Shaping a nanobody against an IS605 family transposase

The target is the IS605 family transposase OrfB from Bacillota, possibly just one domain of it: MKRSYKIEINPTQEQKTKIHQTINVSRFVYNFYIAHNKEVYEKERKFISGMDFSKWLNNEYIPNNQDKKWIKEVSSKTTKQAIMNGDKAFRDFFKKAKDFPRFKKKKNQDVKVIFLRIIRMIGL

The starting binder is a nanobody (VHH): QVQLQESGGGLVQPGGSLRLSCAASGSIDDDYILGWYRQPPGKQREWVATINGYGGTIYADSVKGRFAISRDNAKNTVYLQMNDLKPEDTAVYYCNAWDFSHESWGQGTQVTVSS

Structure prediction before any mutation:
Amino acid sequence: MKRSYKIEINPTQEQKTKIHQTINVSRFVYNFYIAHNKEVYEKERKFISGMDFSKWLNNEYIPNNQDKKWIKEVSSKTTKQAIMNGDKAFRDFFKKAKDFPRFKKKKNQDVKVIFLRIIRMIGL
Amino acid sequence: QVQLQESGGGLVQPGGSLRLSCAASGSIDDDYILGWYRQPPGKQREWVATINGYGGTIYADSVKGRFAISRDNAKNTVYLQMNDLKPEDTAVYYCNAWDFSHESWGQGTQVTVSS
């Protein structure tokens, strides 16, 4: 390692826009996973793992649905992390550690904290 | 769920322009993915354009460079600007809204491109 990082963030307007898109797409993919699993659980008492959903989303759903290609505008690492957060929420529910997973809303997110996490992830 | 109402269709000559509007009865926010689809005579409904809650847009290849989708969340409205229209663009155009759980469709507006 050549030097310690100091947080001195000066993203361009284009970078700020990209980070906000990343936040919003991640929230959508998380909620999509929760909604999909909610329906499957209610109807069949089954659970689709985050890894299986991520494979299905990237290898089957998006390739076969051109109108969903906007999900690919953010990195697959980012969307996979959102899905795995949903997987954890369901596993915590199954262990009775937490209530059924809730949908995320923009007003209920700490956007500033998420923004900073994404900046660190992309090395700004 | 939102209810959707399209307007702005009509008869236009080849090479002409038309602007479609879609009004939502409920509040649309950043979690709604909005789109336009069309059904040409005797064919299946096909996707035209999508706009996400952050202004990202994607288009079907057949309309790229000619059509532009936009949204105005303050007016609960999505638009489709159609330029350089061709006879192949003749269809009923449908507005669509999807919020990860629920999908809503408008009733459609007819666009006819003819001499």

Residues are numbered sequentially along each chain, not by an antibody scheme. All structures and outcomes here are model-based predictions, untested by experiment.

The target site combines aromatic residues on helices (F28, F32, W70) with polar and charged ones, including R27, E73, K106 and a loop carrying Q66, D67 and K68. The nanobody meets it with all three binding loops, CDR1 to CDR3, while its framework residues Y37 and W47 lie against that target loop. Each round changes the parent sequence, meaning the best design so far.

Round 1 tries D30->Q + W98->L. In CDR1, D30 forms a salt bridge with target K106; in CDR3, W98 rests against target F28, F32 and K68. Given these changes, the variant is expected to fall far short of the parent sequence in binding. No reliable bound structure emerges, and either the lost charge or the lost ring could be responsible.

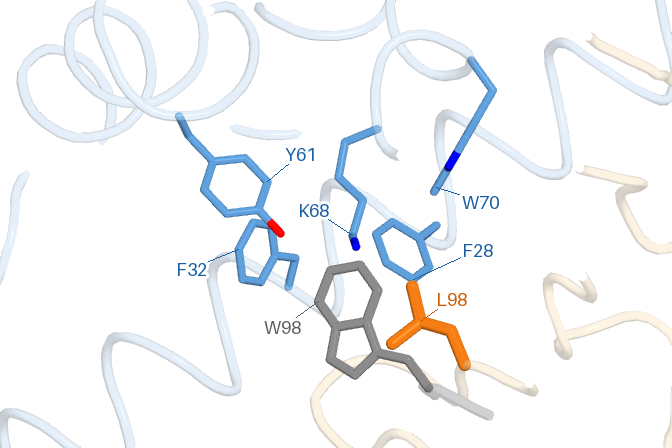
W98->L near target F28, F32 and K68, with the old side chain gray, the new one orange and target residues blue. Each close-up shows one of several predicted models, with close polar atoms joined by dashes; the text follows the consensus of the predictions, so the two can differ.

Round 2 pairs I33->M + Y54->T. I33 in CDR1 touches target F28 and W70, while Y54 in CDR2 lies along target Q21, N24 and V25. The bottom line is much poorer predicted binding. The variant cannot be placed with confidence. Methionine is more flexible than isoleucine and threonine is much shorter than tyrosine, so both patches may fit less snugly.

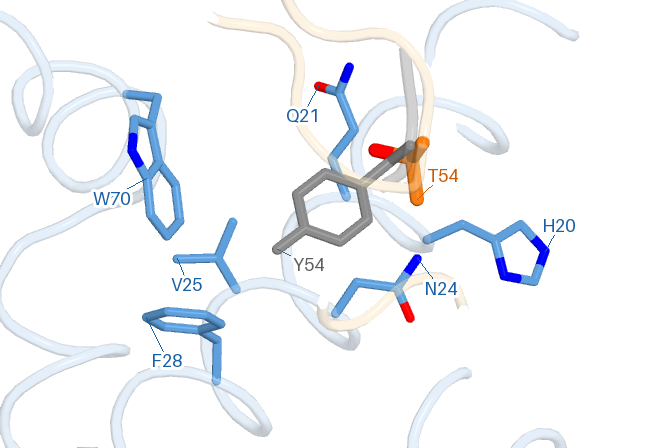
Y54->T, overlaid on the parent pose, near target Q21, N24 and V25.

Round 3 makes T50->V in CDR2, where the threonine only grazes target D67 and W70. For this variant, modelled binding deteriorates sharply, and its position on the target is uncertain. Valine swaps a hydroxyl for a methyl at nearly the same size. The hydroxyl may matter, but such faint contacts do not explain the drop.

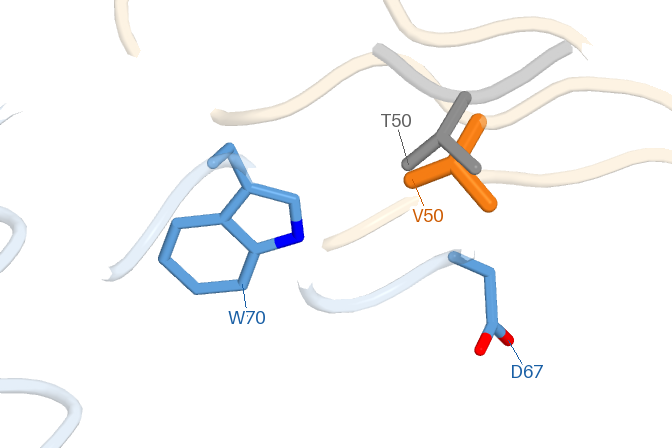
T50->V beside target D67 and W70.

Round 4 combines D30->E + Y54->H, altering the partner of target K106 and the ring against target Q21, N24 and V25. The variant is expected to bind far less well than the parent sequence. It has no dependable pose. Keeping a negative charge and an aromatic ring is apparently not enough, perhaps because reach or shape matters at one or both positions.

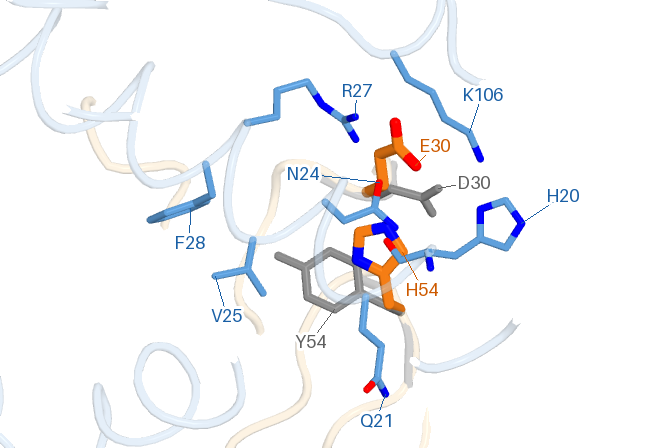
D30->E + Y54->H, overlaid on the parent pose, with target Q21, N24, V25 and K106.

Round 5 tests Y54->N + W98->Q, putting amides in place of the ring on target Q21, N24 and V25 and the ring on target F28, F32 and K68. The prediction comes down to much poorer binding. No trustworthy contacts can be read. Giving up so much aromatic surface at once may be costly, though neither change can be blamed individually.

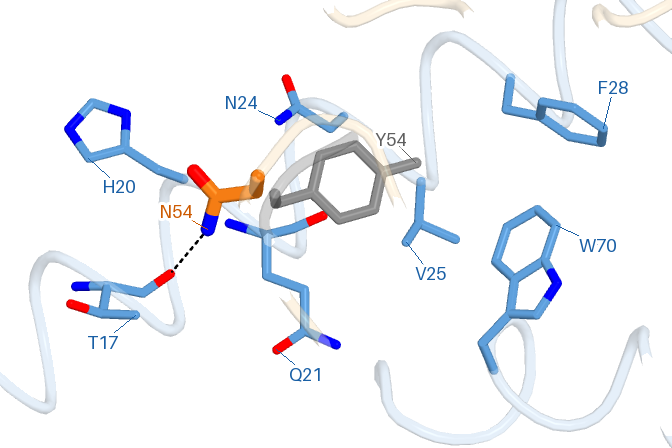
Y54->N near target Q21, N24 and V25.

Round 6 introduces G56->N at a CDR2 glycine that brushes target E73. Predicted binding deteriorates greatly, leaving no clear placement. Glycine takes little room and allows unusual backbone angles, so a side chain here might crowd the interface or distort the loop.

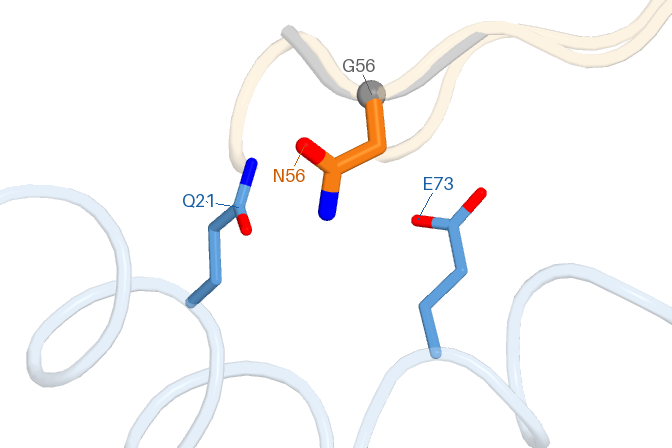
G56->N, overlaid on the parent pose, near target Q21 and E73.

Round 7 brings I33->S + W98->Y. Both original residues touch target F28, with I33 also reaching target W70 and W98 reaching target F32 and K68. Given this pair, binding is expected to fall well below that of the parent sequence. The complex is unresolved; one possibility is that the smaller side chains cover the target's aromatic patch poorly.

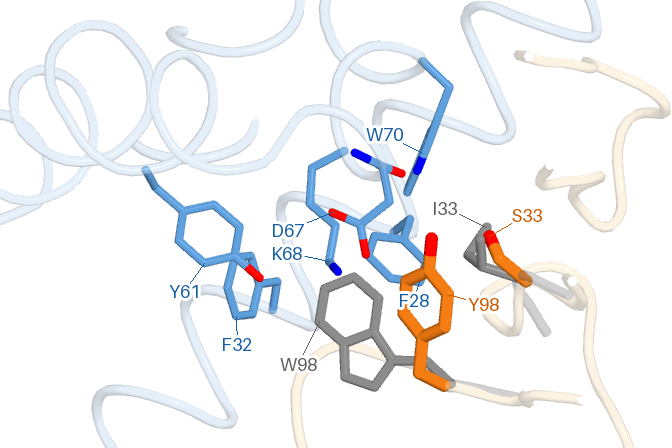
I33->S + W98->Y, overlaid on the parent pose, with target F28, F32, K68 and W70.

Round 8 makes I58->L in CDR2, where isoleucine sits against target D67, K69 and W70. The computed verdict is much poorer binding, without a convincing pose. Leucine has the same atoms but branches farther from the backbone, which suggests that hydrophobicity alone does not satisfy this position.

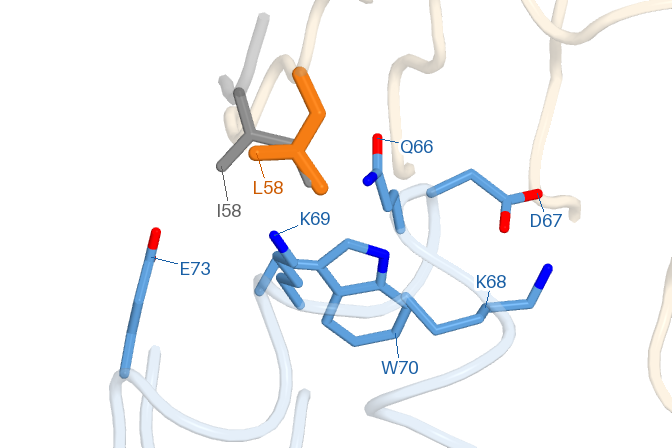
I58->L near target D67, K69 and W70.

Round 9 tries I58->N + S101->G. I58 contacts target D67, K69 and W70, and S101 in CDR3 just skims target A35. For this variant, binding is predicted to deteriorate steeply. Its bound arrangement is uncertain. Lost packing at position 58, a more flexible CDR3, or both could contribute.

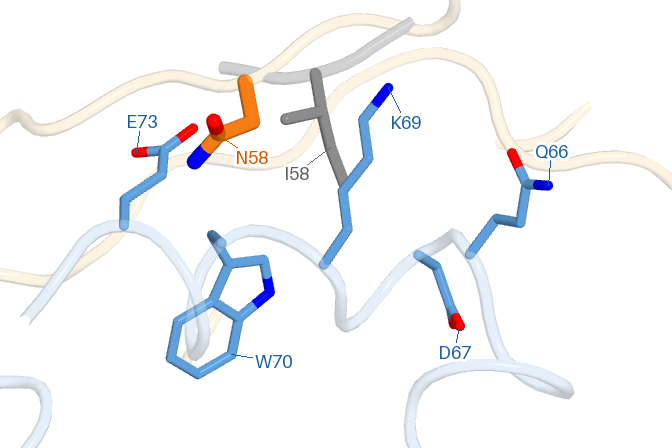
I58->N near target D67, K69, W70 and E73.

Round 10 pairs I33->P + Y54->W, replacing the side chain on target F28 and W70 and the one on target Q21, N24 and V25. The variant is expected to fall short of the parent sequence in binding. No firm pose results. Proline restricts the backbone and tryptophan needs extra room, so either might disturb the fit.

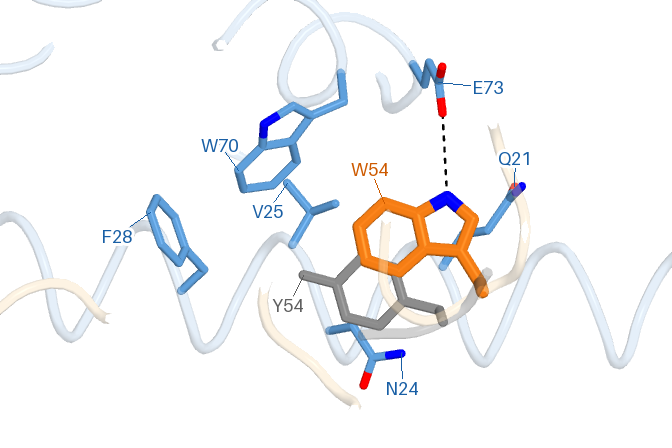
Y54->W near target Q21, N24 and V25.

Round 11 combines D30->F + T50->R. D30 pairs with target K106, and T50 lightly touches target D67 and W70. The bottom line is far poorer predicted binding, with no reliable view of the new contacts. Phenylalanine cannot form a salt bridge, and arginine may be too large for a position where even valine fares badly.

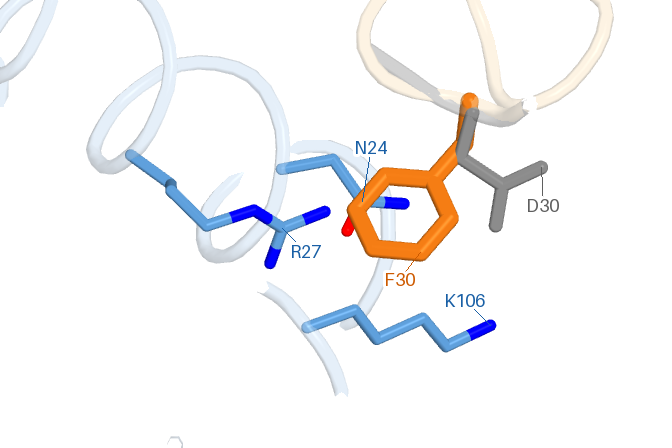
D30->F, overlaid on the parent pose, near target R27 and K106.

Round 12 tests D30->R + I58->D, reversing the charge facing target K106 and adding an acid where isoleucine meets target D67, K69 and W70. Modelled binding deteriorates, and the placement is doubtful. Repulsion is a plausible cause, since the arginine would sit near target K106 and the aspartate near target D67.

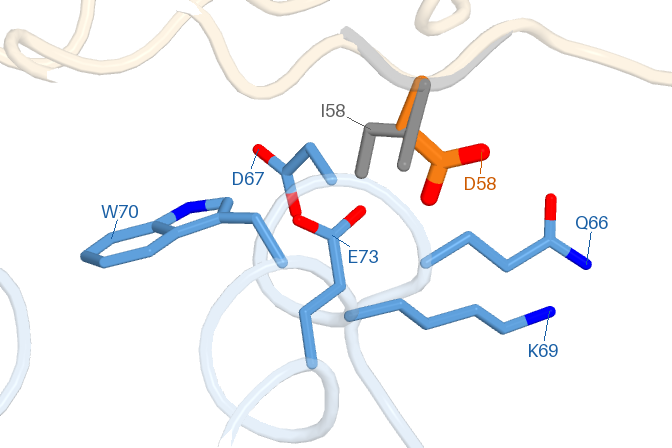
I58->D, overlaid on the parent pose, near target D67, K69, W70 and E73.

Round 13 makes F100->L in CDR3, where the ring nestles among target F28, N31, F32, A35 and F103. Given this change, the variant is expected to trail the parent sequence badly in binding. No credible complex appears. Leucine is still hydrophobic, but it probably cannot fill this aromatic-rich spot as a broad, flat ring does.

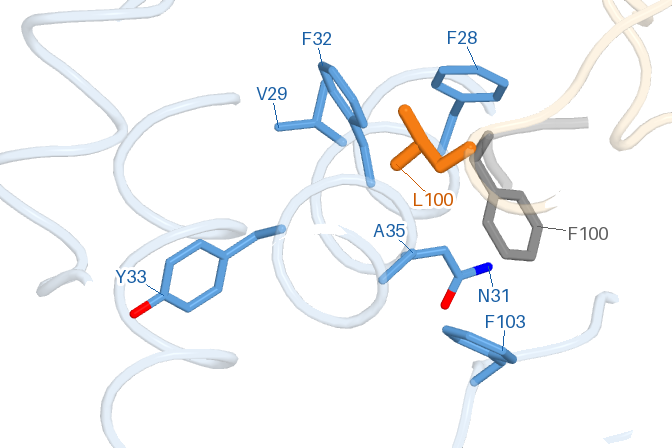
F100->L, overlaid on the parent pose, among target F28, N31, F32, A35 and F103.

Round 14 applies D30->Y alone to the salt-bridge partner of target K106. The predicted result is much poorer binding, with no settled pose. This isolates position 30 and suggests that a short acid suits the lysine, although lost charge and added bulk cannot be told apart.

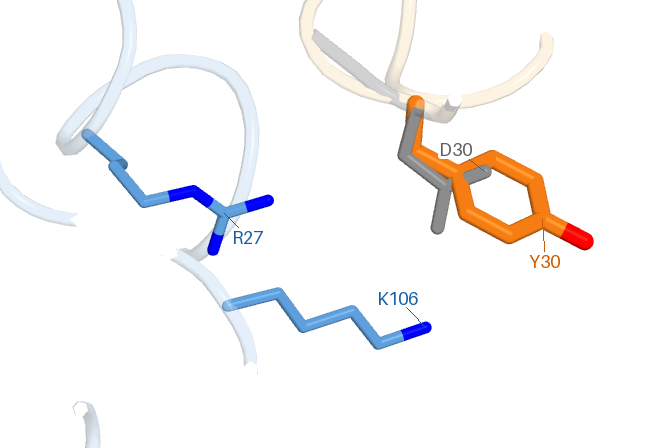
D30->Y, overlaid on the parent pose, beside target R27 and K106.

Round 15 tries N52->H + W98->Q. N52 in CDR2 leans on target W70, and W98 on target F28, F32 and K68. For this variant, predicted binding improves, and it becomes the parent sequence.

H52 still rests on target W70, while Q98 trades the tryptophan's packing for a hydrogen bond to target K68. Elsewhere, binder Y54 loses touch with target V25, and binder I58 with target D67. Histidine may offer the target's tryptophan a better packing surface, and glutamine can make a polar contact with the loop. Since W98->Q also appears in the round 5 loss, its effect may depend on the residues around it, and neither change earns the credit alone.

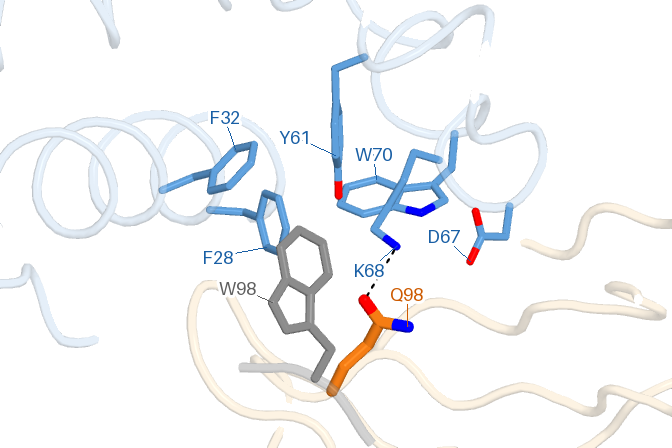
W98->Q near target F28, F32 and K68.

Round 16 makes I33->F in the new parent sequence, where isoleucine touches target F28 and W70. The variant is expected to roughly equal the parent sequence in binding, so I33 stays. Phenylalanine meets the same target rings, suggesting that either hydrophobic side chain serves and extra size adds little.

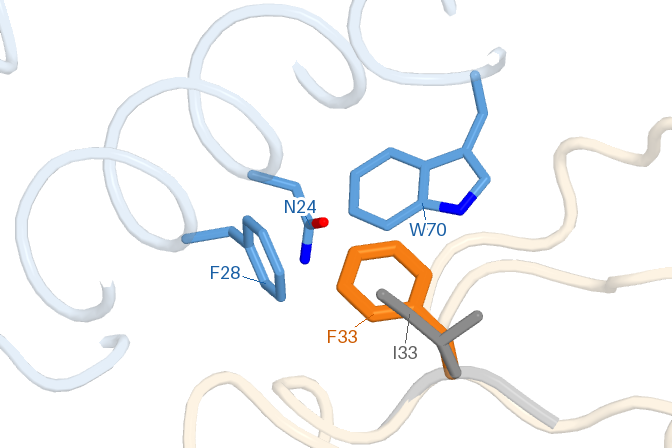
I33->F beside target F28 and W70.

Round 17 applies I58->N alone, at a residue now lying against target K69 and W70. The bottom line is improved predicted binding, and the change is carried forward. N58 gives up that packing and hydrogen-bonds to target E73, probably because a neutral amide is a good donor for the acid. The same change is part of the round 9 loss, so the difference may lie in S101->G there or in the presence of H52 and Q98 here.

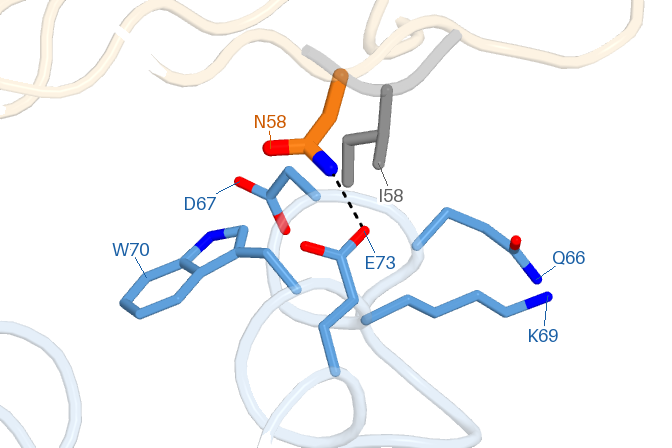
I58->N with target K69, W70 and E73.

Round 18 combines D31->N + Y54->D. D31 in CDR1 forms a salt bridge with target R27, and Y54 lies against target Q21 and N24. Modelled binding deteriorates severely, and the nanobody has no dependable placement. Neutralizing the salt bridge and replacing a ring with a small acid could each be costly.

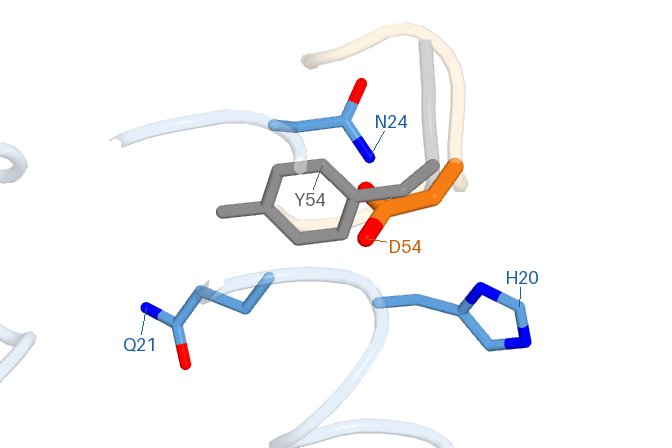
Y54->D, overlaid on the parent pose, near target H20, Q21 and N24.

Round 19 tests H52->N + N58->Y. H52 rests on target W70, and N58 hydrogen-bonds to target E73. Given these changes, the variant is expected to fall far short of the parent sequence in binding. The restored N52 makes no consistent target contact, while Y58 lies against target W70 and E73 and keeps a hydrogen bond to the latter. This hints that the histidine matters, although the bulky tyrosine could also be unsettling its neighbours.

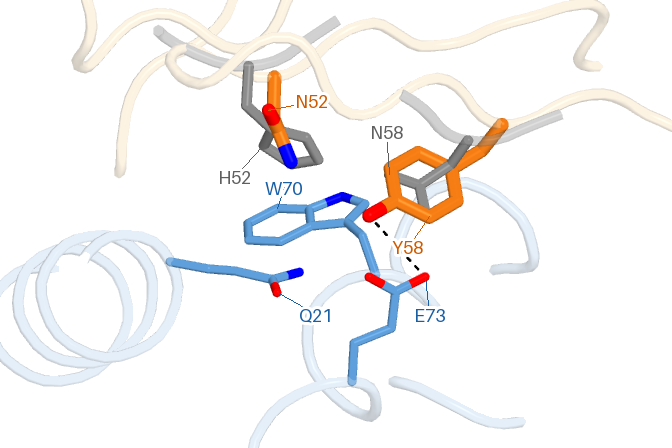
H52->N + N58->Y near target Q21, W70 and E73.

The best design overall comes from round 17 and carries N52->H + I58->N + W98->Q. It is predicted to bind far better than the starting nanobody, with moderate confidence in the modelled interface. Its sequence is: QVQLQESGGGLVQPGGSLRLSCAASGSIDDDYILGWYRQPPGKQREWVATIHGYGGTNYADSVKGRFAISRDNAKNTVYLQMNDLKPEDTAVYYCNAQDFSHESWGQGTQVTVSS

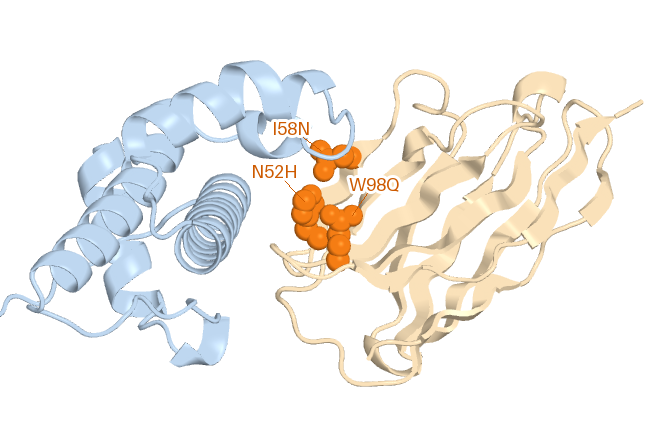
The whole final complex, with the target pale blue, the binder pale orange and the side chains that differ from the start as orange spheres.

Against this target, the predictions favor hydrophobic packing on the aromatic residues, with well-matched polar partners around them. The binder does best with phenylalanine at 100 against target F28, F32 and F103, isoleucine or phenylalanine at 33 against target F28 and W70, and tyrosine at 54 along target Q21 and N24. Histidine at 52 on target W70 and glutamine at 98 bonding to target K68 are favored as a pair, and in their company asparagine at 58 suits target E73. Aspartates at 30 and 31 meet target K106 and R27. Framework Y37 and W47 cover the target loop at D67, though neither is varied.

The predictions argue against the single changes D30->Y and G56->N, and against the mild-looking T50->V, I58->L and F100->L. Every variant that replaces binder D31 or Y54 also loses ground, but always alongside another change, so the case for keeping those two is less direct.